# Minibinder variants against a peptidase C51 domain-containing protein

The target was a peptidase C51 domain-containing protein from Bdelloidea.

Target sequence: MAISNEEKRLNKNKPTEISGSSSCDIGNIMARATNNHVPLNEIEGIASTNVPAYSNRNSSIFNISRHYIHGIHTGYQWQCVEFARRWLLMRKSCTFRDIPCACNIWTDVPYVERVTDGQQFSLRPVANGSEEPPKKDSLLIYTRSRQMPFGHVAIITDVVPGYVHIAEQNNLYNYWSGDYARRESLRFENGLYYIDDKHKIYGWMEIQDNDQLEPFNESNKDKILQQYIYRQPIGLFRRLFSSKKNKNSEKTNND

Starting binder: MPDDKDIAEEIRKIVKEYPEATASEIMKKLEEAFGDDEETLEQFFDVLLEVLEEMNLAHQGFDF

The predicted pose of the binder on its target:
């Protein structure tokens, strides 16, 4: 958990000075960095199968626009949690409860819920540095830090020799070169598996019985939405009352 | 250690002056104002979340 200031300073300098050109002009370096980012709301890349990641660059922290897939809430555009929830919905027909911060998924989200029938599928946490390797389709959870004050969540979309492939939103704001945002080294050392990342990782959460989960069936979207809404707590929407609906039903001219 | 109230007031100033600031940029400005020791850093995380929740009272939940 504790990262020294020297390690933090080295990580800060590494992306800006070591990977940069020989130029020492601060203005030139900053202009180059900002010009390479994907503009707000544009697609950074597309995770397999067909799950887009959108840029959140320059979005106001108070501009909390909600996003929905076929009427099912996925989160705030374009937060890391929104991508993870939308990926789960599109690829697995599942969602999870509201949480304040991405890091709270590790501590406070013990299962995902299938939207078609409400069945719960456990999320099993596996700490970074475990005897078990990461699995494809796991949620990768980061702790809070200076660079990630609310933590971060991403999807492990593939595990290949020496690397994990990571799909995510609200991190780098760069165009993807393939179907994942970045890859990180997967190290096996003294019987333990580590994902080596510059940001501190809690670990990954595995969807139990993942092989029973199917992609969202868009041909049934209206039925699925109706069943999902029926299971939701009524109290959340009672204050909003469909005032426009009540107004319309009371004032129809055709009656 | 700085008072939570002073940190909260500074966050509100930063956000109003820099509406496009990321959470990481807000943290950097807090470190400039109050220092960067580890105890203060954890205090910043907690106060930042509280201020953002308060300023978004019309919206339900956060998914940061």
């Amino acid at each position: 958990m504790a990262i020294s200031n020297e390690e933090k300073r080295l990580n800060k300098n590494k992306p800006t000075e070591i990977s940069g050109s020989s130029s020492c002009d601060i203005g030139n370096i900053m202009a180059r960095a900002t010009n390479n980012h994907v503009p707000l709301n544009e697609i950074e890349g597309i995770a397999s199968t067909n799950v887009p990641a959108y840029s959140n660059r320059n979005s106001s922290i108070f501009n909390i626009s909600r996003h929905y897939i076929h009427g099912i809430h996925t989160g705030y555009q374009w937060q890391c949690v929104e991508f993870a929830r939308r990926w789960l919905l599109m690829r697995k027909s599942c969602t999870f409860r509201d949480i304040p911060c991405a890091c709270n998924i590790w501590t406070d989200v013990p299962y995902v819920e299938r939207v078609t029938d409400g069945q719960q599928f456990s999320l099993r946490p596996v700490a970074n540095g475990s005897e078990e390797p990461p699995k494809k389709d796991s949620l990768l959870i980061y702790t809070r830090s200076r660079q990630m004050p609310f933590g971060h969540v991403a999807i492990i979309t593939d595990v290949v020799p020496g690397y994990v492939h990571i799909a995510e939103q609200n991190n780098l704001y760069n165009y993807w070169s393939g179907d994942y945002a970045r890859r990180e080294s997967l190290r096996f050392e003294n019987g333990l598996y580590y994902i080596d990342d510059k940001h501190k990782i809690y670990g990954w959460m595995e969807i139990q019985d993942n092989d029973q989960l199917e992609p969202f069936n868009e041909s049934n979207k209206d039925k699925i939405l109706q069943q999902y809404i029926y299971r939701q707590p009524i109290g959340l929407f009672r204050r909003l009352f469909s005032s426009k609906k009540n107004k319309n039903s009371e004032k129809t001219n055709n009656d | 250690m700085p008072d939570d109230k002073d940190i909260a007031e500074e966050i509100r100033k930063i956000v109003k002056e820099y509406p496009e600031a990321t959470a990481s940029e807000i943290m950097k400005k807090l470190e400039e104002a109050f220092g960067d020791d580890e105890e203060t850093l954890e205090q910043f995380f907690d106060v930042l979340l509280e201020v953002l929740e308060e300023m978004n009272l019309a919206h339900q939940g956060f998914d940061f």

All structures and binding outcomes here were predicted by computer rather than measured.

## p.Ala23Val/p.Asp46Trp/p.Phe64Trp

In the starting binder, Ala23 lay against target Pro149 and Phe150, Asp46 formed a salt bridge with target Arg144, and Phe64 also touched Phe150. The variant ranked far worse than the start and could not be placed reliably on the target. Added bulk or the lost charge pair may have been responsible.

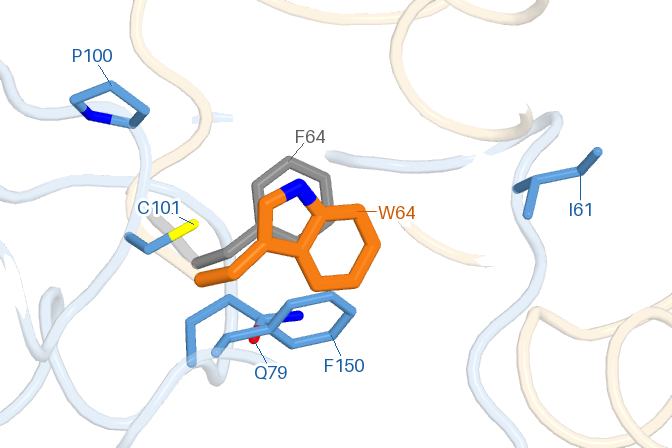
Binder p.Phe64Trp near target Gln79, Pro100 and Phe150, with the old side chain gray, the new one orange and target residues blue. Each close-up shows one of several predicted models, with close polar atoms joined by dashes; a bond that most other predictions lack is treated as absent in the text.

## p.Asp46Tyr/p.Asn56Gly

Binder Asp46 paired with target Arg144, while binder Asn56 only grazed target Phe62 and Ile64. This variant scored far below the start. Its binding position was uncertain too. Both variants had replaced Asp46 with an aromatic residue, suggesting that its negative charge mattered.

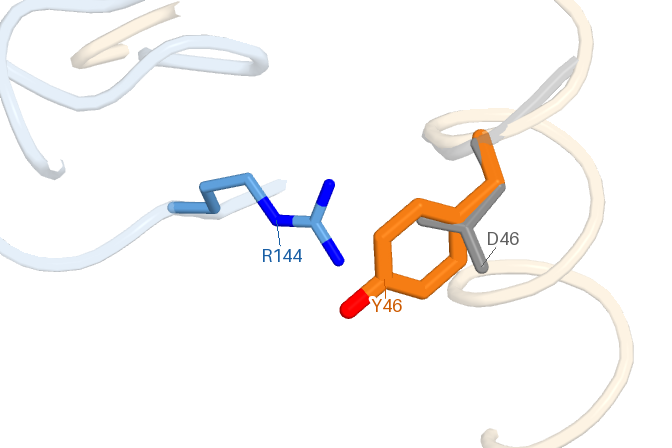
Binder p.Asp46Tyr beside target Arg144, overlaid on the earlier pose.

## p.Thr22Lys/p.Phe64Ile

Binder Thr22 sat in a loop without a consistent partner, and Phe64 rested on target Phe150. The variant outperformed the start in silico, and both mutations were carried forward.

Lys22 hydrogen-bonded to the backbone of target Asn56 and lay against target Tyr173, probably because lysine reaches farther than threonine. Binder Ile64 touched target Phe150 and Gln79 and made a backbone hydrogen bond with target Pro100. Either mutation could have supplied the gain.

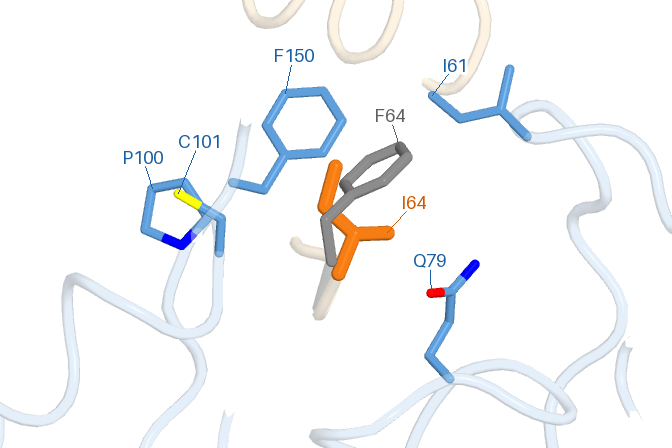
Binder p.Phe64Ile among target Gln79, Pro100 and Phe150.

## p.Lys22Leu/p.Met55Ile

Binder Lys22 engaged target Asn56 and Tyr173, and Met55, in helix 3, touched target Phe62. The variant ranked far worse than the best design so far. No dependable complex emerged. Leucine's side chain cannot donate a hydrogen bond, which may explain part of the drop.

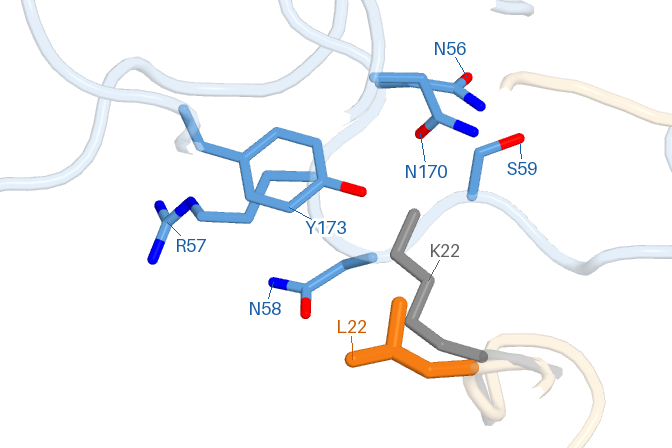
Binder p.Lys22Leu near target Asn56, Ser59 and Tyr173, overlaid on the earlier pose.

## p.Phe45Leu/p.Gly61Ile/p.Ile64Gly

Binder Phe45, in helix 3, covered target Arg144, Ser145 and Pro149. The backbone of binder Gly61 bonded to target Tyr76, and binder Ile64 met target Gln79, Pro100 and Phe150. Scoring above its parent, this variant became the best design so far, with all three mutations retained.

Leu45 still touched target Arg144 and Pro149, but binder Ile61 and Gly64 had no lasting contacts. The binder shifted: its Pro19 gained a backbone hydrogen bond with target Ile61 and contact with target Phe62, and its Lys22 bonded to target Ser59. Releasing the tail may have let this loop settle better.

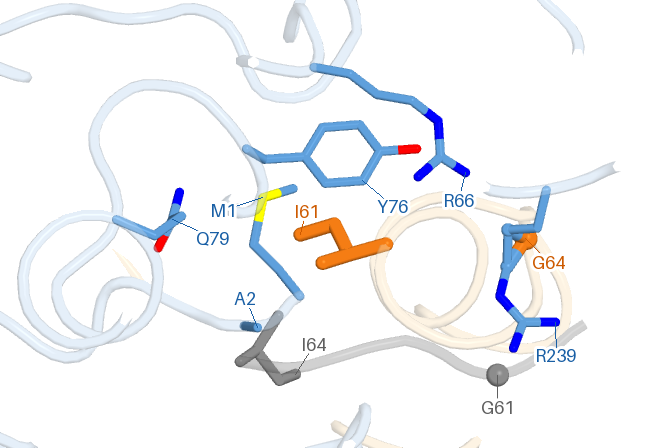
Binder p.Gly61Ile/p.Ile64Gly near target Tyr76, Gln79 and Arg239, with the old binder overlaid on the new pose.

## p.Leu41Trp/p.Leu48Trp

Along binder helix 3, Leu41 touched target Arg146 and Leu48 touched target Phe150. The variant underperformed the best design so far in silico. Trp41 spread across target Arg144, Ser145 and Arg146, and Trp48 stayed on Phe150. However, the binder moved, losing its Lys22 hydrogen bonds and Asp46 salt bridge. The larger rings apparently bought local contact at the expense of polar bonds elsewhere.

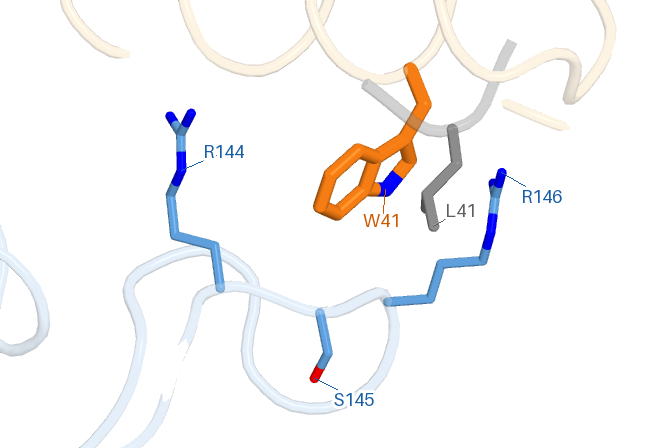
Binder p.Leu41Trp against target Arg144, Ser145 and Arg146.

## p.Leu48Trp/p.Leu49Ile/p.Leu57Phe

Binder Leu48 and Leu49 shared target Phe150, with Leu49 also reaching target Cys101. Leu57, in helix 4, lay on target Ile61 and Phe62. The variant scored far below the best design so far and had no convincing placement. All three replacements were hydrophobic, so size or shape was the likelier problem.

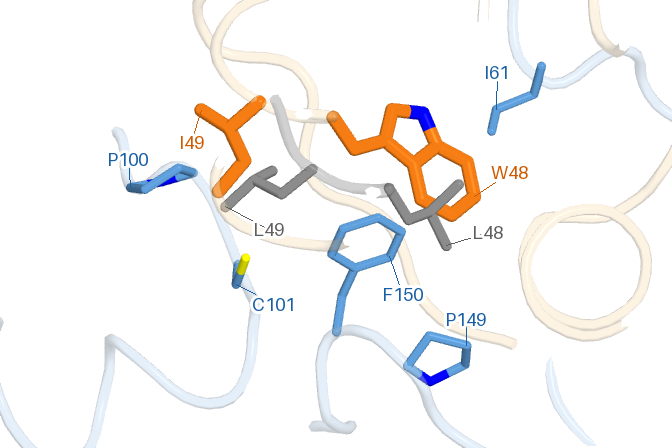
Binder p.Leu48Trp/p.Leu49Ile near target Cys101, Pro149 and Phe150.

## p.Pro19Thr/p.Leu52Phe

Binder Pro19 met target Ile61 and Phe62, while Leu52, in helix 3, touched target Phe150. This pair ranked far worse than the best design so far. Its contacts could not be assigned. Losing proline may have loosened the loop, or phenylalanine may have crowded the interface.

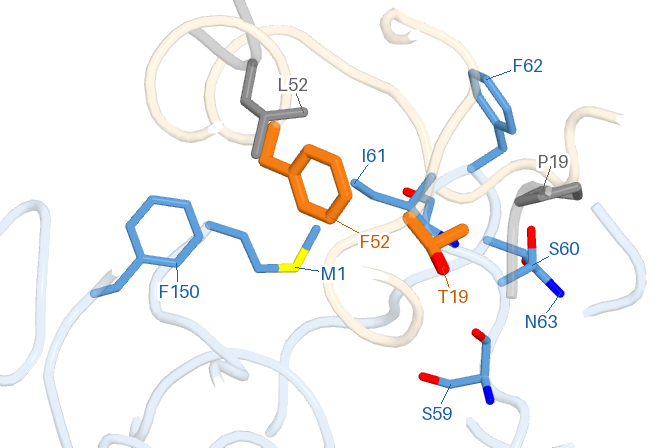
Binder p.Pro19Thr/p.Leu52Phe near target Ile61, Phe62 and Phe150, overlaid on the earlier pose.

## p.Leu41Val/p.Gly64Ile

Binder Leu41 leaned on target Arg146, and the terminal Gly64 had no regular partner. The variant scored below the best design so far. Val41 kept its contact, and binder Ile64 regained target Gln79, Pro100 and Phe150. Yet Pro19 lost its hold on target Ile61 and Phe62, suggesting that tail and loop favored different orientations.

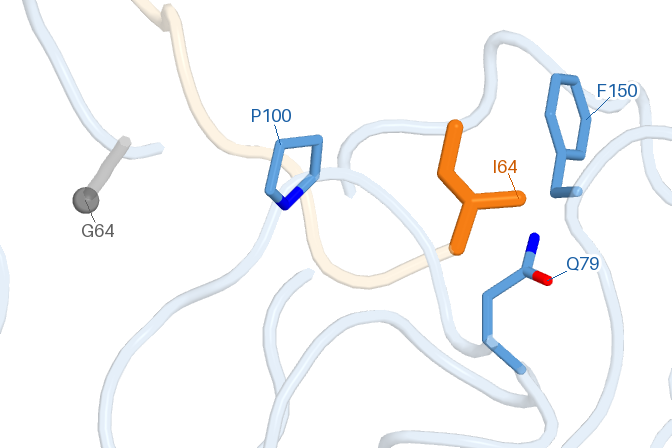
Binder p.Gly64Ile near target Gln79, Pro100 and Phe150, with the old binder overlaid on the new pose.

## p.Leu45Phe/p.Gly64Ile

Binder Leu45 touched target Arg144 and Pro149, while Gly64 was unengaged. Restoring the earlier residues ranked worse than the best design so far. Phe45 added target Ser145 and binder Ile64 recovered its former partners, but Pro19 again let go. This repetition implicated the isoleucine, although it was never tested alone.

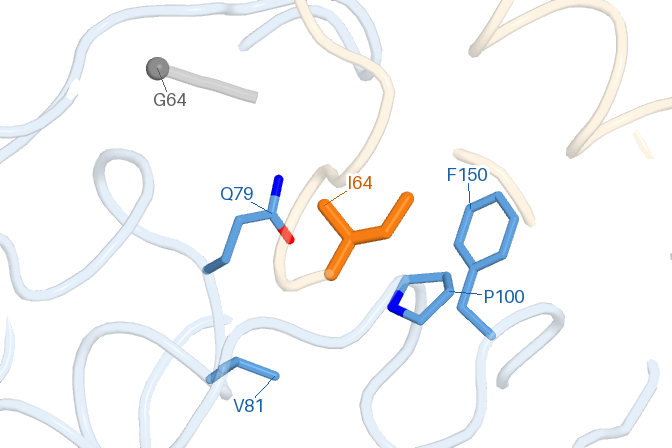
Binder p.Gly64Ile near target Gln79, Val81, Pro100 and Phe150, with the old binder overlaid on the new pose.

## p.Leu45Phe/p.Leu52Ala

Binder Leu45 faced target Arg144 and Pro149, and Leu52 faced target Phe150. In silico, the variant underperformed the best design so far. Phe45 again added target Ser145, but Ala52 made no sustained contact and binder Leu57 left target Phe62. Alanine was probably too short, though Phe45 may have contributed.

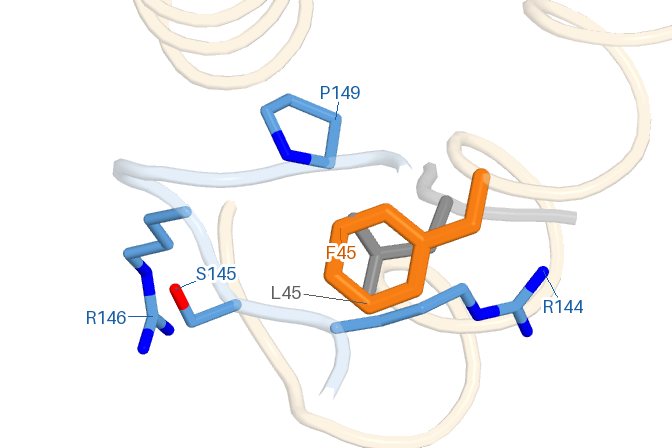
Binder p.Leu45Phe beside target Arg144, Ser145 and Pro149.

## p.Lys16Val/p.Glu42Trp

Binder Lys16, in helix 1, brushed target Phe62, and Glu42, in helix 3, formed a salt bridge with target Arg144. The variant scored below the best design so far. Val16 remained peripheral, Trp42 only skimmed the arginine, and the binder shifted. The missing charge pair was the likeliest cause.

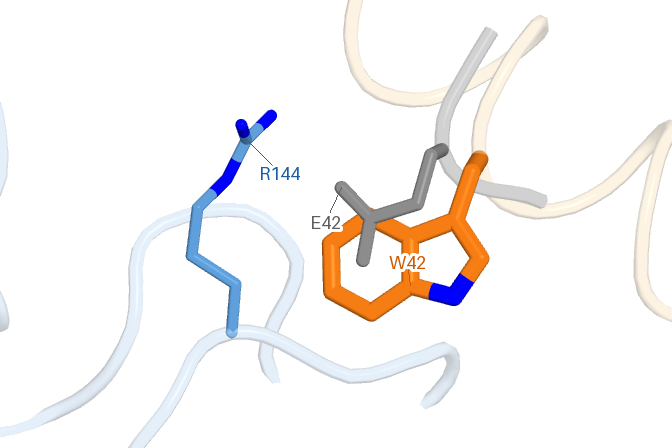
Binder p.Glu42Trp beside target Arg144.

## p.Asp37Trp/p.Leu52Val/p.Gly64Trp

Binder loop residue Asp37 grazed target Arg146, Leu52 rested on target Phe150, and Gly64 lacked a stable contact. The variant ranked far worse than the best design so far.

Trp37 stayed marginal, and Val52 scarcely reached the target. Trp64 met target Ile64, Gln79 and Phe150 and made a backbone hydrogen bond with target Ala102, but binder Leu57 lost target Ile61 and Phe62. The new tail contacts seemingly could not offset poorer central packing.

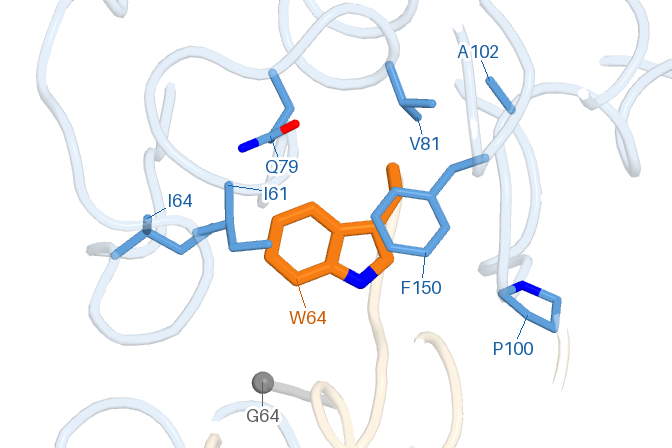
Binder p.Gly64Trp near target Ile64, Gln79, Ala102 and Phe150, with the old binder overlaid on the new pose.

## p.Lys22Ser/p.Glu42Asp/p.Asp63Leu

Binder Lys22 bonded to target Asn56 and Ser59, Glu42 paired with target Arg144, and Asp63, in helix 4, lightly touched target Asp98 and Arg239. The variant scored far below the best design so far. Leu63 found target Gln79, but Ser22 and Asp42 held no partners. Both were probably too short, even though aspartate preserved the charge.

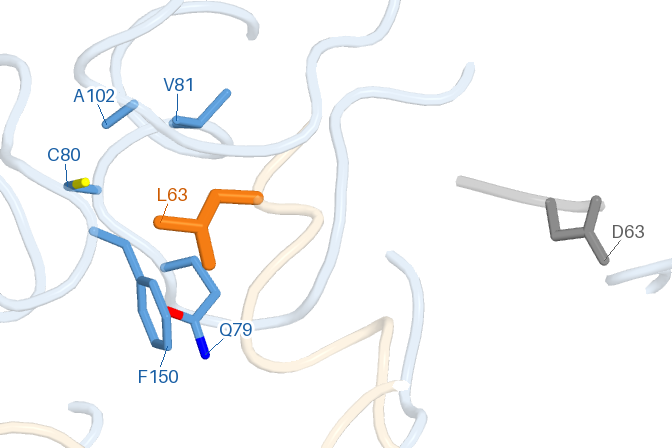
Binder p.Asp63Leu near target Gln79, Val81 and Phe150, with the old binder overlaid on the new pose.

## p.Glu20Asp/p.Lys22Ser/p.Asp63Glu

Binder Glu20 lay against target Asn58, Lys22 bonded to target Asn56 and Ser59, and Asp63 skirted target Asp98 and Arg239. The variant greatly underperformed the best design so far in silico. Asp20 kept its contact, while Ser22 again had none. Glu63 formed a salt bridge with target Arg239 but approached the negatively charged Asp98. Lost hydrogen bonds and repulsion may have outweighed the new bridge.

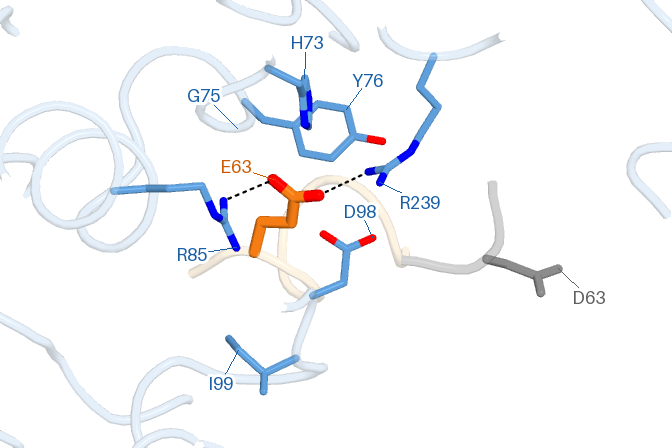
Binder p.Asp63Glu near target Tyr76, Asp98 and Arg239, with the old binder overlaid on the new pose.

## What the target wants from a binder

The best design overall was p.Thr22Lys/p.Phe45Leu/p.Gly61Ile/p.Phe64Gly, which ranked far better than the start and had a confidently predicted interface.

Final binder: MPDDKDIAEEIRKIVKEYPEAKASEIMKKLEEAFGDDEETLEQFLDVLLEVLEEMNLAHQIFDG

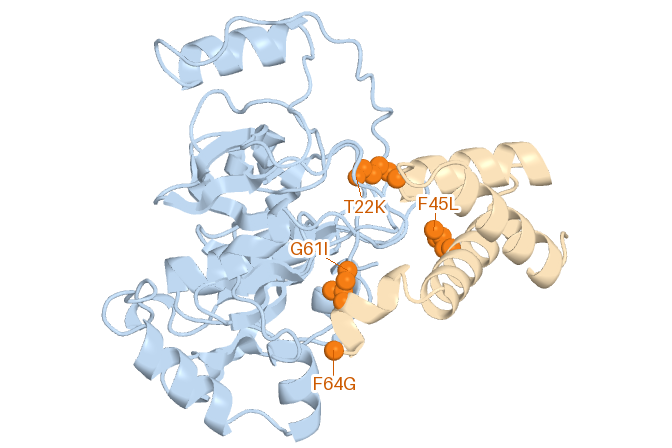
The final complex, with the target pale blue, the binder pale orange and side chains that differ from the start as orange spheres.

Because mutations always came in groups, preferences at single positions remain inferences. The predictions favored medium-sized hydrophobic side chains at the center: binder Leu48, Leu49 and Leu52 around target Phe150, Leu45 on target Pro149, and Leu57 on target Ile61 and Phe62.

Around that center, they favored acidic binder residues facing arginines, with Glu42 and Asp46 at target Arg144 and Glu31 at target Arg146. In the binder's loop, they favored proline at 19 and a long hydrogen-bond donor, lysine, at 22.

The predictions argued against aromatic or shorter replacements for the central leucines, against removing or shortening the charged anchors, and against bulk in place of binder Gly64, where added contacts repeatedly came with losses elsewhere.